# Design notebook: an antibody Fv against a DUF4387 domain-containing protein

The target was a DUF4387 domain-containing protein from Bacillota.

Target: MAETKNIRELVDVIRSKNAGPYEITFDFIFKSFDIYEKVKASKVINERLIAELYDIAIEDVISVINYDQAKAIKATIVRPRSSGAVGETDVYGAQQHAPLLSIEVPWERSKYEED

Starting design: VH: EVQLVQSGAEVKKPGASVKVSCKASGYTFTSYSIYWVRQAPGQGLEWIGEIFTRSGRANFNEKFKSRATLTVDTSTSTAYLELSSLRSEDTAVYYCARRVISGYWGQGTLVTVSS VL: DIQMTQSPSSLSASVGDRVTITCKASQNIKTDLAWFQQKPGKAPKGLIYSADILQSGVPSRFSGSGSGTDFTLTISSLQPEDFATYYCQQYNSDPLTFGQGTKVEIK

Backbone model:
Amino acid sequence: MAETKNIRELVDVIRSKNAGPYEITFDFIFKSFDIYEKVKASKVINERLIAELYDIAIEDVISVINYDQAKAIKATIVRPRSSGAVGETDVYGAQQHAPLLSIEVPWERSKYEED
Amino acid sequence: EVQLVQSGAEVKKPGASVKVSCKASGYTFTSYSIYWVRQAPGQGLEWIGEIFTRSGRANFNEKFKSRATLTVDTSTSTAYLELSSLRSEDTAVYYCARRVISGYWGQGTLVTVSS
Amino acid sequence: DIQMTQSPSSLSASVGDRVTITCKASQNIKTDLAWFQQKPGKAPKGLIYSADILQSGVPSRFSGSGSGTDFTLTISSLQPEDFATYYCQQYNSDPLTFGQGTKVEIK
């Protein structure tokens, strides 16, 4: 059984904001540099994951960028086009970053690393 | 423990349809997409499509788009592949798998199409 | 569609050998590549994702490398349980595509 931690245990905050007329940016701000480096090294937060979570084409994930100095990962997406329904779109109805709260990161605890 | 358990083997005649189930357990079903792959006897792996379990939206390999249907039932944590207008070349083992990064696959379902 | 080409198609090796399998993508897939192991009559098993990250529980004799278009799976000291067929898969873009497989056989 693989051991994981939910992203909520690892971040101080996940923020969303508009990044232009048709773009949304999400910032994962991690609790410490040690946590940030582990999450970065796992490569779990990537374009395909973001596309899956937001139900968009992978081409609509503009970037996933690491900012070492800020202990942060930034994901930017094209705002999903409603295929037919304004306001019903949404996984975003509560908070735009809510889908990101399901992310599980592989995590080894010291007691599981002993010989 | 993450498990994907598939329905049993099927024997079908050309022109018929088949529906394969994939029951997930050990994790939050709506947090991960399910994709479907098949393997003809003695051959490699071929991606059929992917379903986003939160929204029910599916993406397909163009080869299968006109004949394949992917659905989910979140109340039973079960994904379904239906393939219609079966031909002998559709004889294969059909697999469900959870998100590429996670590496979990069902045990496979042999579908045999013969006169 | 992104074509994935594995080399070799098959190889024979002895227990303890170092085995190297390559996978070439027809276009840049960054590091969006996974490796799978499949034994006869069994489902594929994930070994590596993101080109070089081992799945949980995979022995350290397995390693992956590469980025862009050229990728490598290495088994540093082949064990009896490693005789299987190995597949690479890209997940950079749809449709997801697999290499044709590399069968590793006992010599």

Structures and binding outcomes alike were computed from predicted models; nothing here was measured. Residues are numbered sequentially along each chain.

## Round 1: VH Y32->F/S33->D, VL S93->A

In CDR-H1, Y32 lay at the edge of target residues E52 and E104, while S33 packed against E52, a helix residue, and hydrogen-bonded to it through both backbone and side chain. In CDR-L3, S93 had only slight contact with R48, I58 and E59. With all three replacements, the design was predicted to bind much more weakly, and the starting design remained the best design so far. The model offered no trustworthy placement, so no new contacts could be read. D33 would put a negative charge beside the negative E52, a likely source of repulsion.

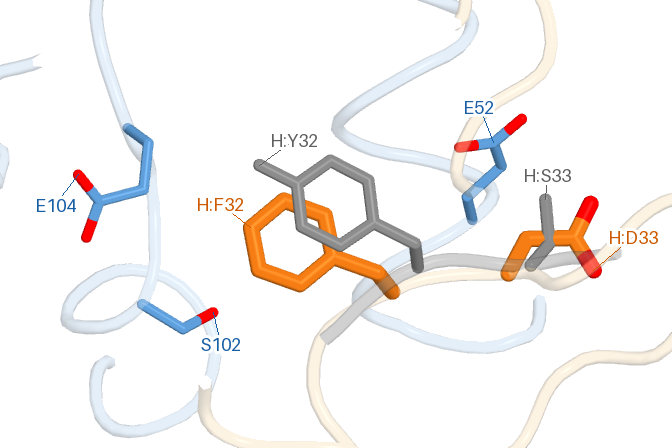
VH Y32->F/S33->D near target residues E52, S102 and E104, with old side chains in gray, new ones in orange and target residues in blue. The close-ups each come from a single predicted structure, whose polar contacts are dashed; the text goes by what most predictions agree on, which may be fewer bonds.

## Round 2: VH I101->V, VL I53->V/Y91->W

VH I101 (CDR-H3) grazed target loop residues V44 and N46. VL I53 (CDR-L2) packed against S42 and K43, and VL Y91 (CDR-L3) packed on R48 while its backbone hydrogen-bonded to the same residue. Together, the replacements were expected to reduce affinity, so none was kept. The new interface was not modelled reliably, and the contacts cannot show which of the three mattered. Two only trimmed a nonpolar side chain; the bulkier tryptophan was the largest change.

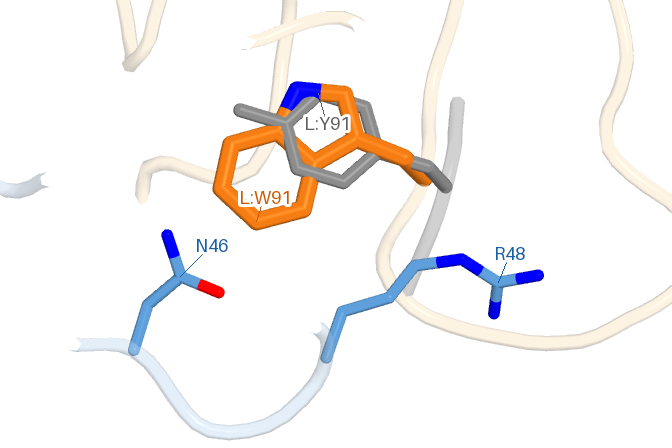
VL Y91->W near target residues N46 and R48.

## Round 3: VH R99->L/I101->V

Both positions sit in CDR-H3. R99 packed on target residues L49 and E52 and formed a salt bridge with E52; I101 again only grazed V44 and N46. The modelled interaction got stronger, and the pair was carried into the best design so far. L99 had no steady contact with the target, but V101 packed on V44, neighboring V100 packed on L49 and E52, and VH Y35 hydrogen-bonded to E52. Against that, the S33 side chain's hydrogen bond to E52, the salt bridge from VH E50 to R48 and the packing of R57 on D55 were all lost. Nonpolar packing by the two valines may have compensated, though the contacts do not settle it.

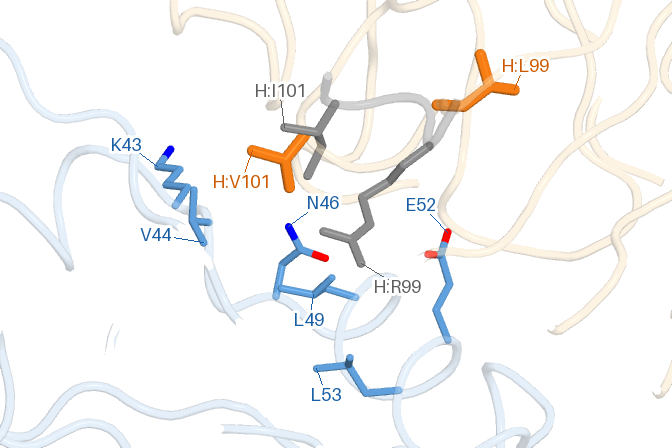
VH R99->L/I101->V near target residues K43, V44, N46, L49, E52 and L53.

## Round 4: VH S33->Q/F52->H, VL S50->T

VH S33 still packed on E52 and held it with a backbone hydrogen bond. F52 (CDR-H2) packed on E52 and D55, and VL S50 (CDR-L2) packed on K43. The modelled interface deteriorated badly with the three replacements, and the best design so far was unchanged. No reliable pose emerged. Histidine is smaller and more polar than phenylalanine, and glutamine is much longer than serine, so either could have disturbed the packing around E52; the round does not separate them.

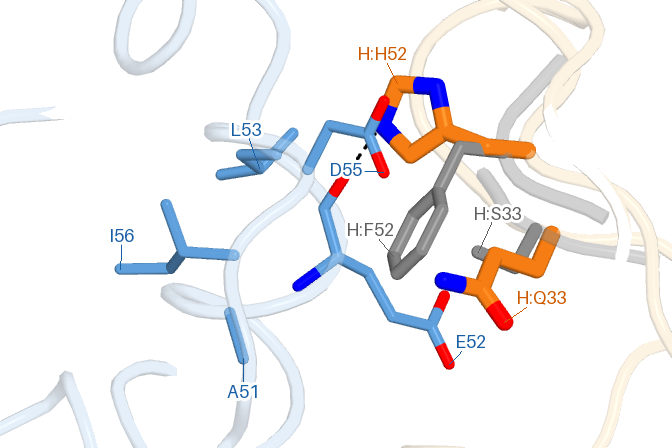
VH S33->Q/F52->H near target residues A51, E52, L53, D55 and I56.

## Round 5: VH R54->Y

R54, in CDR-H2, used its side chain to hydrogen-bond to the backbone of target helix residue L53. This single replacement was predicted to bind more weakly and was dropped. Y54 of the binder made no steady contact with the target, although VH R57 gained a salt bridge with D55. Losing the arginine's hydrogen bond probably cost more than that salt bridge returned.

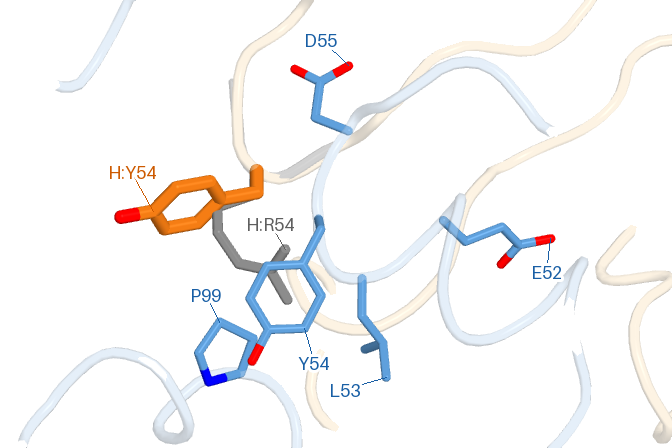
VH R54->Y near target residues E52, L53, Y54, D55 and P99.

## Round 6: VH S31->I/Y32->F, VL K30->N

VH S31 (CDR-H1) hydrogen-bonded to target helix residue S102. Y32 lightly touched L49, E52, S102 and E104, and VL K30 (CDR-L1) formed a salt bridge with E47. The set was expected to reduce affinity severely, leaving the best design so far in place. Its pose could not be trusted. Asparagine has no charge to pair with E47 and isoleucine cannot hydrogen-bond through its side chain, so two polar links were at risk.

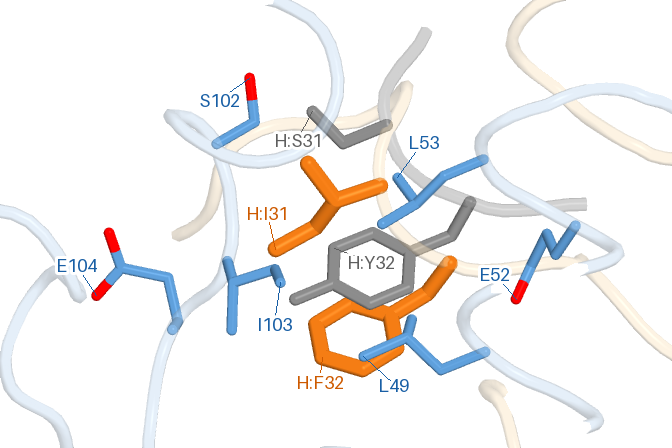
VH S31->I/Y32->F near target residues L49, E52, L53, S102, I103 and E104.

## Round 7: VL K30->Y/Y91->W

K30 again held E47 through a salt bridge, and Y91 packed on R48 with a backbone hydrogen bond to it. The modelled interaction got weaker, and neither replacement was kept. W91 preserved the hydrogen bond and packed on both N46 and R48, whereas Y30 had no steady contact. The lost charge pair with E47 is therefore the likelier cause, though the two changes were not tested apart.

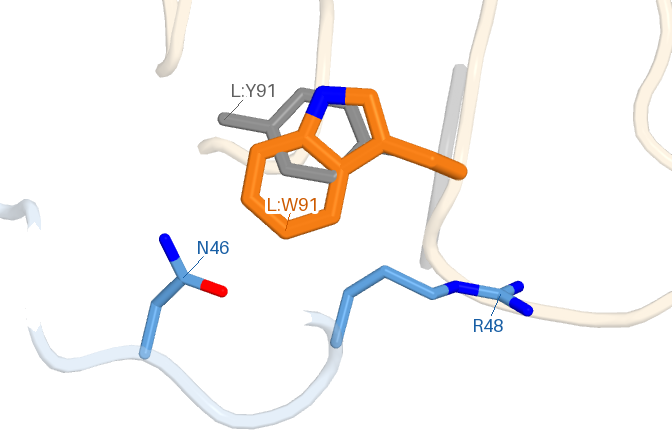
VL Y91->W near target residues N46 and R48.

## Round 8: VH S31->A/Y32->I, VL S93->W

S31 supplied the hydrogen bond to S102, Y32 made light contact with L49, E52, S102 and E104, and VL S93 brushed R48 and I58. Predicted binding was essentially unchanged, so the best design so far stayed as it was. W93 packed on I58 and E59, but A31 only brushed L53, I32 only brushed E52, and VH V100 stopped packing on L49 and E52. New aromatic contact on the light-chain side may have offset losses on the heavy-chain side.

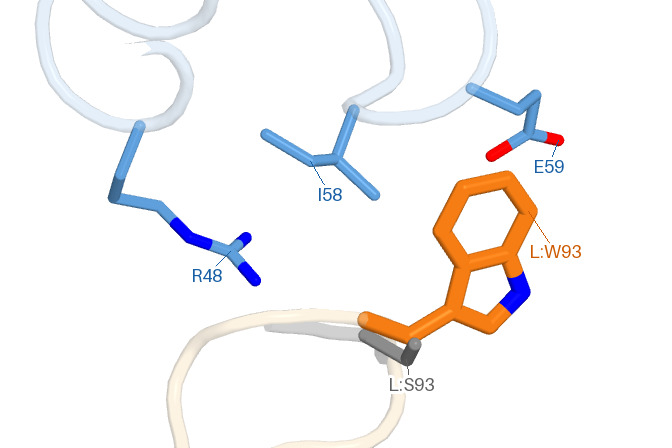
VL S93->W near target residues R48, I58 and E59.

## Round 9: VH R54->W/V100->K

R54 hydrogen-bonded to the backbone of L53; V100, in CDR-H3, packed on R48, L49 and E52. This pair was predicted to bind far more weakly and was discarded. There was no dependable pose from which to read contacts. A lysine at position 100 would bring a positive charge close to R48, which may repel it, even though the negative E52 is also nearby.

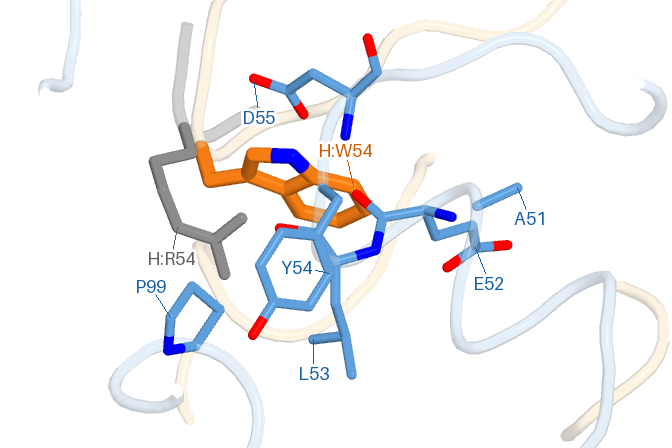
VH R54->W near target residues A51, E52, L53, Y54, D55 and P99, with the variant laid onto the earlier design's pose.

## Round 10: VH S33->T/R54->F/R57->K

S33 packed on E52 and hydrogen-bonded to it through its backbone. The side chains of R54 and R57, both in CDR-H2, hydrogen-bonded to the backbones of L53 and D55, respectively. The modelled interface deteriorated, and the best design so far held. T33 kept both of its predecessor's contacts. F54 only skimmed D55 and V91, K57 had no steady contact, and F52 moved its packing from E52 to I56. VH S55 did gain a backbone hydrogen bond to D55, and E50 no longer crowded the like-charged E52. Two lost arginine hydrogen bonds are the plainest explanation.

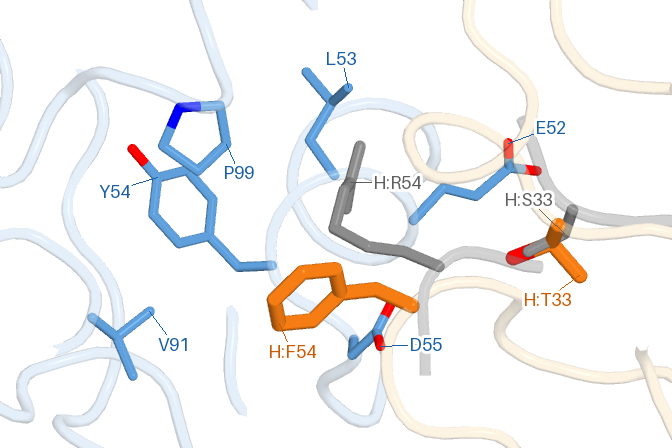
VH S33->T/R54->F near target residues E52, L53, Y54, D55, V91 and P99.

## Round 11: VH V100->T

V100 packed on target helix residues R48, L49 and E52. Replacing it alone was expected to enhance affinity, and T100 joined the best design so far. Threonine kept all that packing and added a hydrogen bond to E52, while R57 regained a salt bridge with D55. A side chain of similar size with a hydroxyl group probably suits this spot, where nonpolar and charged residues meet.

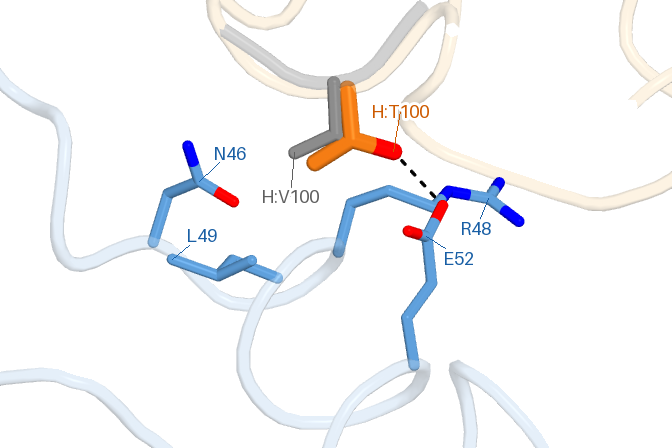
VH V100->T near target residues N46, R48, L49 and E52.

## Round 12: VH Y32->F/T100->V

Y32 now packed on L49, and T100 combined its packing on R48, L49 and E52 with the hydrogen bond to E52. The design with both replacements was predicted to bind more weakly, so T100 and Y32 stayed. F32 still packed on L49, but V100 packed only on R48 and lost the hydrogen bond. VL I53 gained packing on K43. Valine's inability to hydrogen-bond through its side chain is the likely reason, in keeping with the previous round.

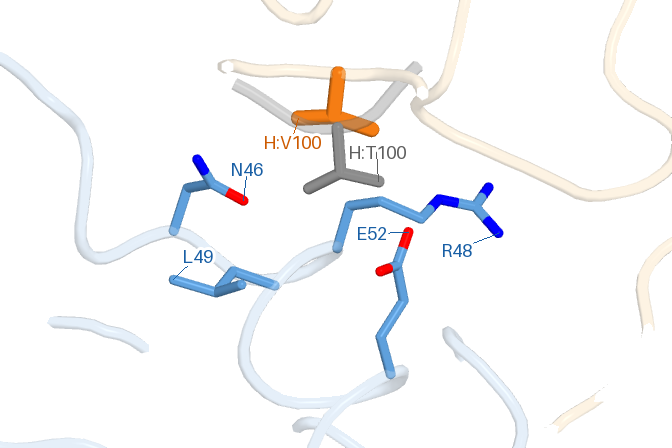
VH T100->V near target residues N46, R48, L49 and E52.

## Round 13: VL S50->E/I53->V/Y91->D

S50 packed on K43, I53 had slight contact with A41 and S42, and Y91 hydrogen-bonded to R48 through its backbone. The modelled interface improved, and all three replacements were carried forward. E50 still packed on K43 and added a backbone hydrogen bond to it; V53 packed on S42 and K43; D91 retained the backbone hydrogen bond. Two new negative charges near the basic K43 and R48 plausibly helped, but the credit belongs to the trio.

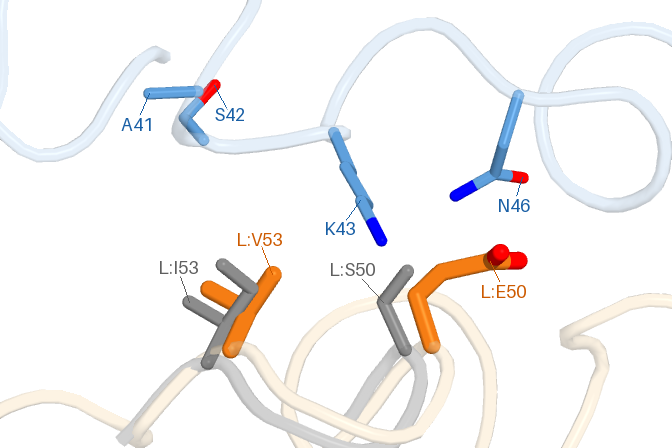
VL S50->E/I53->V near target residues A41, S42, K43 and N46.

## Round 14: VL T31->D/D32->N

Both residues lie in CDR-L1. T31 just touched K43, while D32 sat near the like-charged E47. The paired replacements were predicted to bind more tightly and entered the best design so far. D31 formed a salt bridge with K43, and N32 remained lightly in contact with E47 without a charge. One change added attraction and the other removed probable repulsion; their shares cannot be separated.

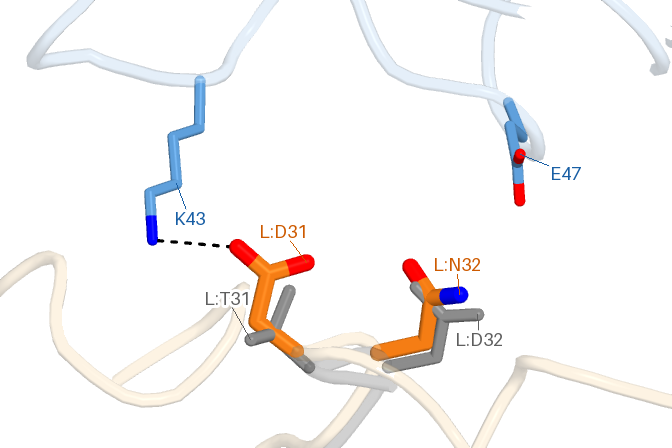
VL T31->D/D32->N near target residues K43 and E47.

## Round 15: VH S31->L, VL L96->F

S31 hydrogen-bonded to S102, and VL L96 (CDR-L3) slightly touched R48. The two replacements were expected to reduce affinity and were not kept. Yet contact increased: L31 packed on S102, F96 on R48, VH Y35 on E52 and R54 on L53. The lost hydrogen bond to S102 is only a weak suspect, since A31 also lacked it in a round that ended level. The contacts do not explain this result.

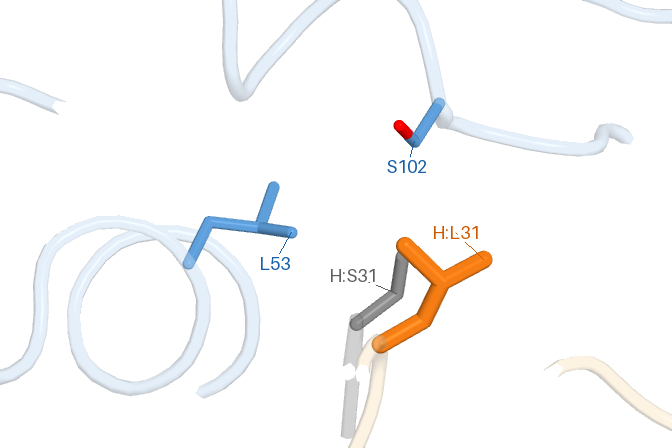
VH S31->L near target residues L53 and S102.

## Round 16: VL E50->S/V53->I/D91->Y

E50 packed on K43 and N46 and gave K43 a backbone hydrogen bond. V53 packed on S42 and K43, and D91 packed on R48 with a backbone hydrogen bond to it. Restoring the three starting residues made the modelled interaction weaker, so the best design so far kept E50, V53 and D91. S50 packed only on K43 and lost the hydrogen bond; I53 and Y91 kept the contacts of the residues they replaced. Losing negative charge near K43 and R48 is a reasonable explanation.

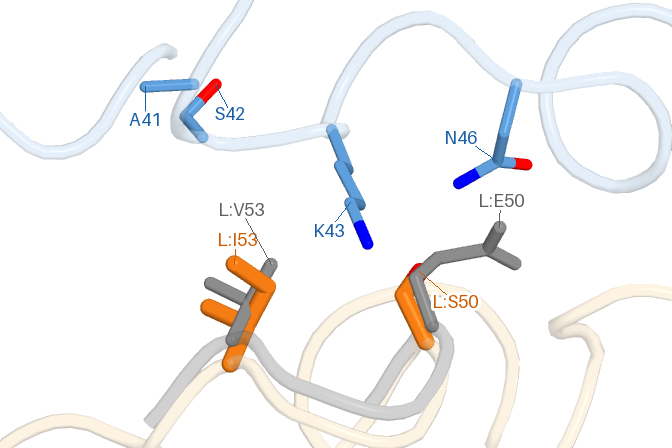
VL E50->S/V53->I near target residues A41, S42, K43 and N46.

## Round 17: VH S31->D/V101->K

S31 held S102 by a hydrogen bond, and V101 packed on the nonpolar V44. With both replaced, the design was predicted to bind much more weakly, and the best design so far did not change. No credible pose was available. A charged lysine is a poor match for V44, which may account for part of the loss.

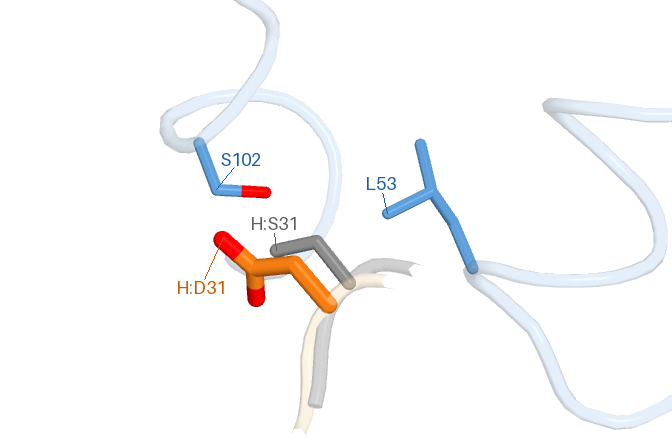
VH S31->D near target residues L53 and S102, with the variant laid onto the earlier design's pose.

## Round 18: VH R57->K, VL D31->E

R57 reached D55 through a salt bridge and a hydrogen bond to its backbone, while VL D31 formed a salt bridge with K43. Predicted binding stayed about level, and neither replacement was adopted. E31 kept the salt bridge, as its matching charge would suggest. K57 only skimmed D55, and VH S55 exchanged its hydrogen bond to D55 for packing. Why those losses cost so little is not clear from the contacts.

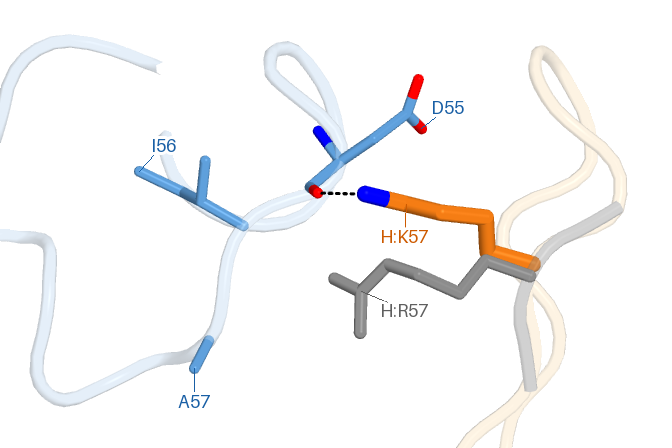
VH R57->K near target residues D55, I56 and A57.

## The best design overall

The design reached in round 14 remained the best. It carried VH R99->L/V100->T/I101->V and VL T31->D/D32->N/S50->E/I53->V/Y91->D, and was predicted to bind much more tightly than the start.

Final design: VH: EVQLVQSGAEVKKPGASVKVSCKASGYTFTSYSIYWVRQAPGQGLEWIGEIFTRSGRANFNEKFKSRATLTVDTSTSTAYLELSSLRSEDTAVYYCARLTVSGYWGQGTLVTVSS VL: DIQMTQSPSSLSASVGDRVTITCKASQNIKDNLAWFQQKPGKAPKGLIYEADVLQSGVPSRFSGSGSGTDFTLTISSLQPEDFATYYCQQDNSDPLTFGQGTKVEIK

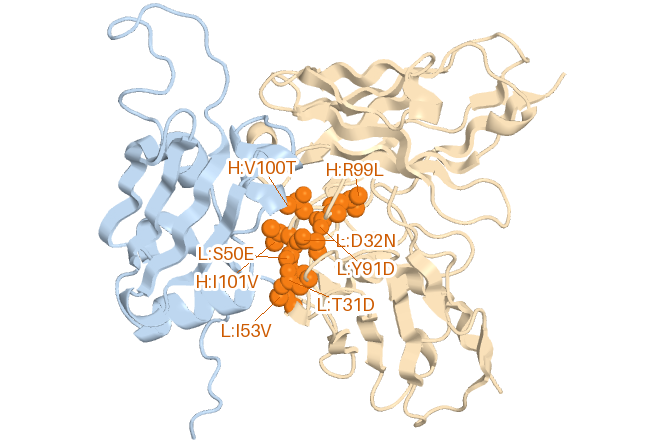
The whole final complex, with the target in pale blue, the binder in pale orange and the side chains that differ from the start as orange spheres.

## What this target wants from a binder

On the heavy-chain side, the predictions favor a compact, mixed surface around target residues L49, E52 and V44. VH position 100 has the clearest lesson: threonine, which packs and hydrogen-bonds, was favored over valine. Small nonpolar valine suits position 101 beside V44; lysine there appeared only in a failing pair. Serine at position 33 is the safer choice near E52, since aspartate and glutamine came with large predicted losses, though never alone. R54 is worth keeping for its hydrogen bond to L53: tyrosine was worse by itself, and tryptophan and phenylalanine appeared only in weaker combinations. F52 also looks worth keeping, on thinner evidence. S31 and R57 make polar contacts, but each was replaced once without a clear net loss, so their importance is uncertain.

On the light-chain side, the predictions favor negative charge facing K43 and R48. An acid at position 31 can pair with K43, and aspartate and glutamate both did so. E50, V53 and D91 were better as a group, both when introduced and when reversed, but their separate contributions are unknown. K30 should probably stay positive opposite E47, while neutral N32 avoids placing another negative charge there.

The main things to avoid are like charges facing each other, loss of the R54 hydrogen bond, and the assumption that more contact means tighter binding: larger side chains at VH position 31 and VL position 96 added packing in a design predicted to be weaker.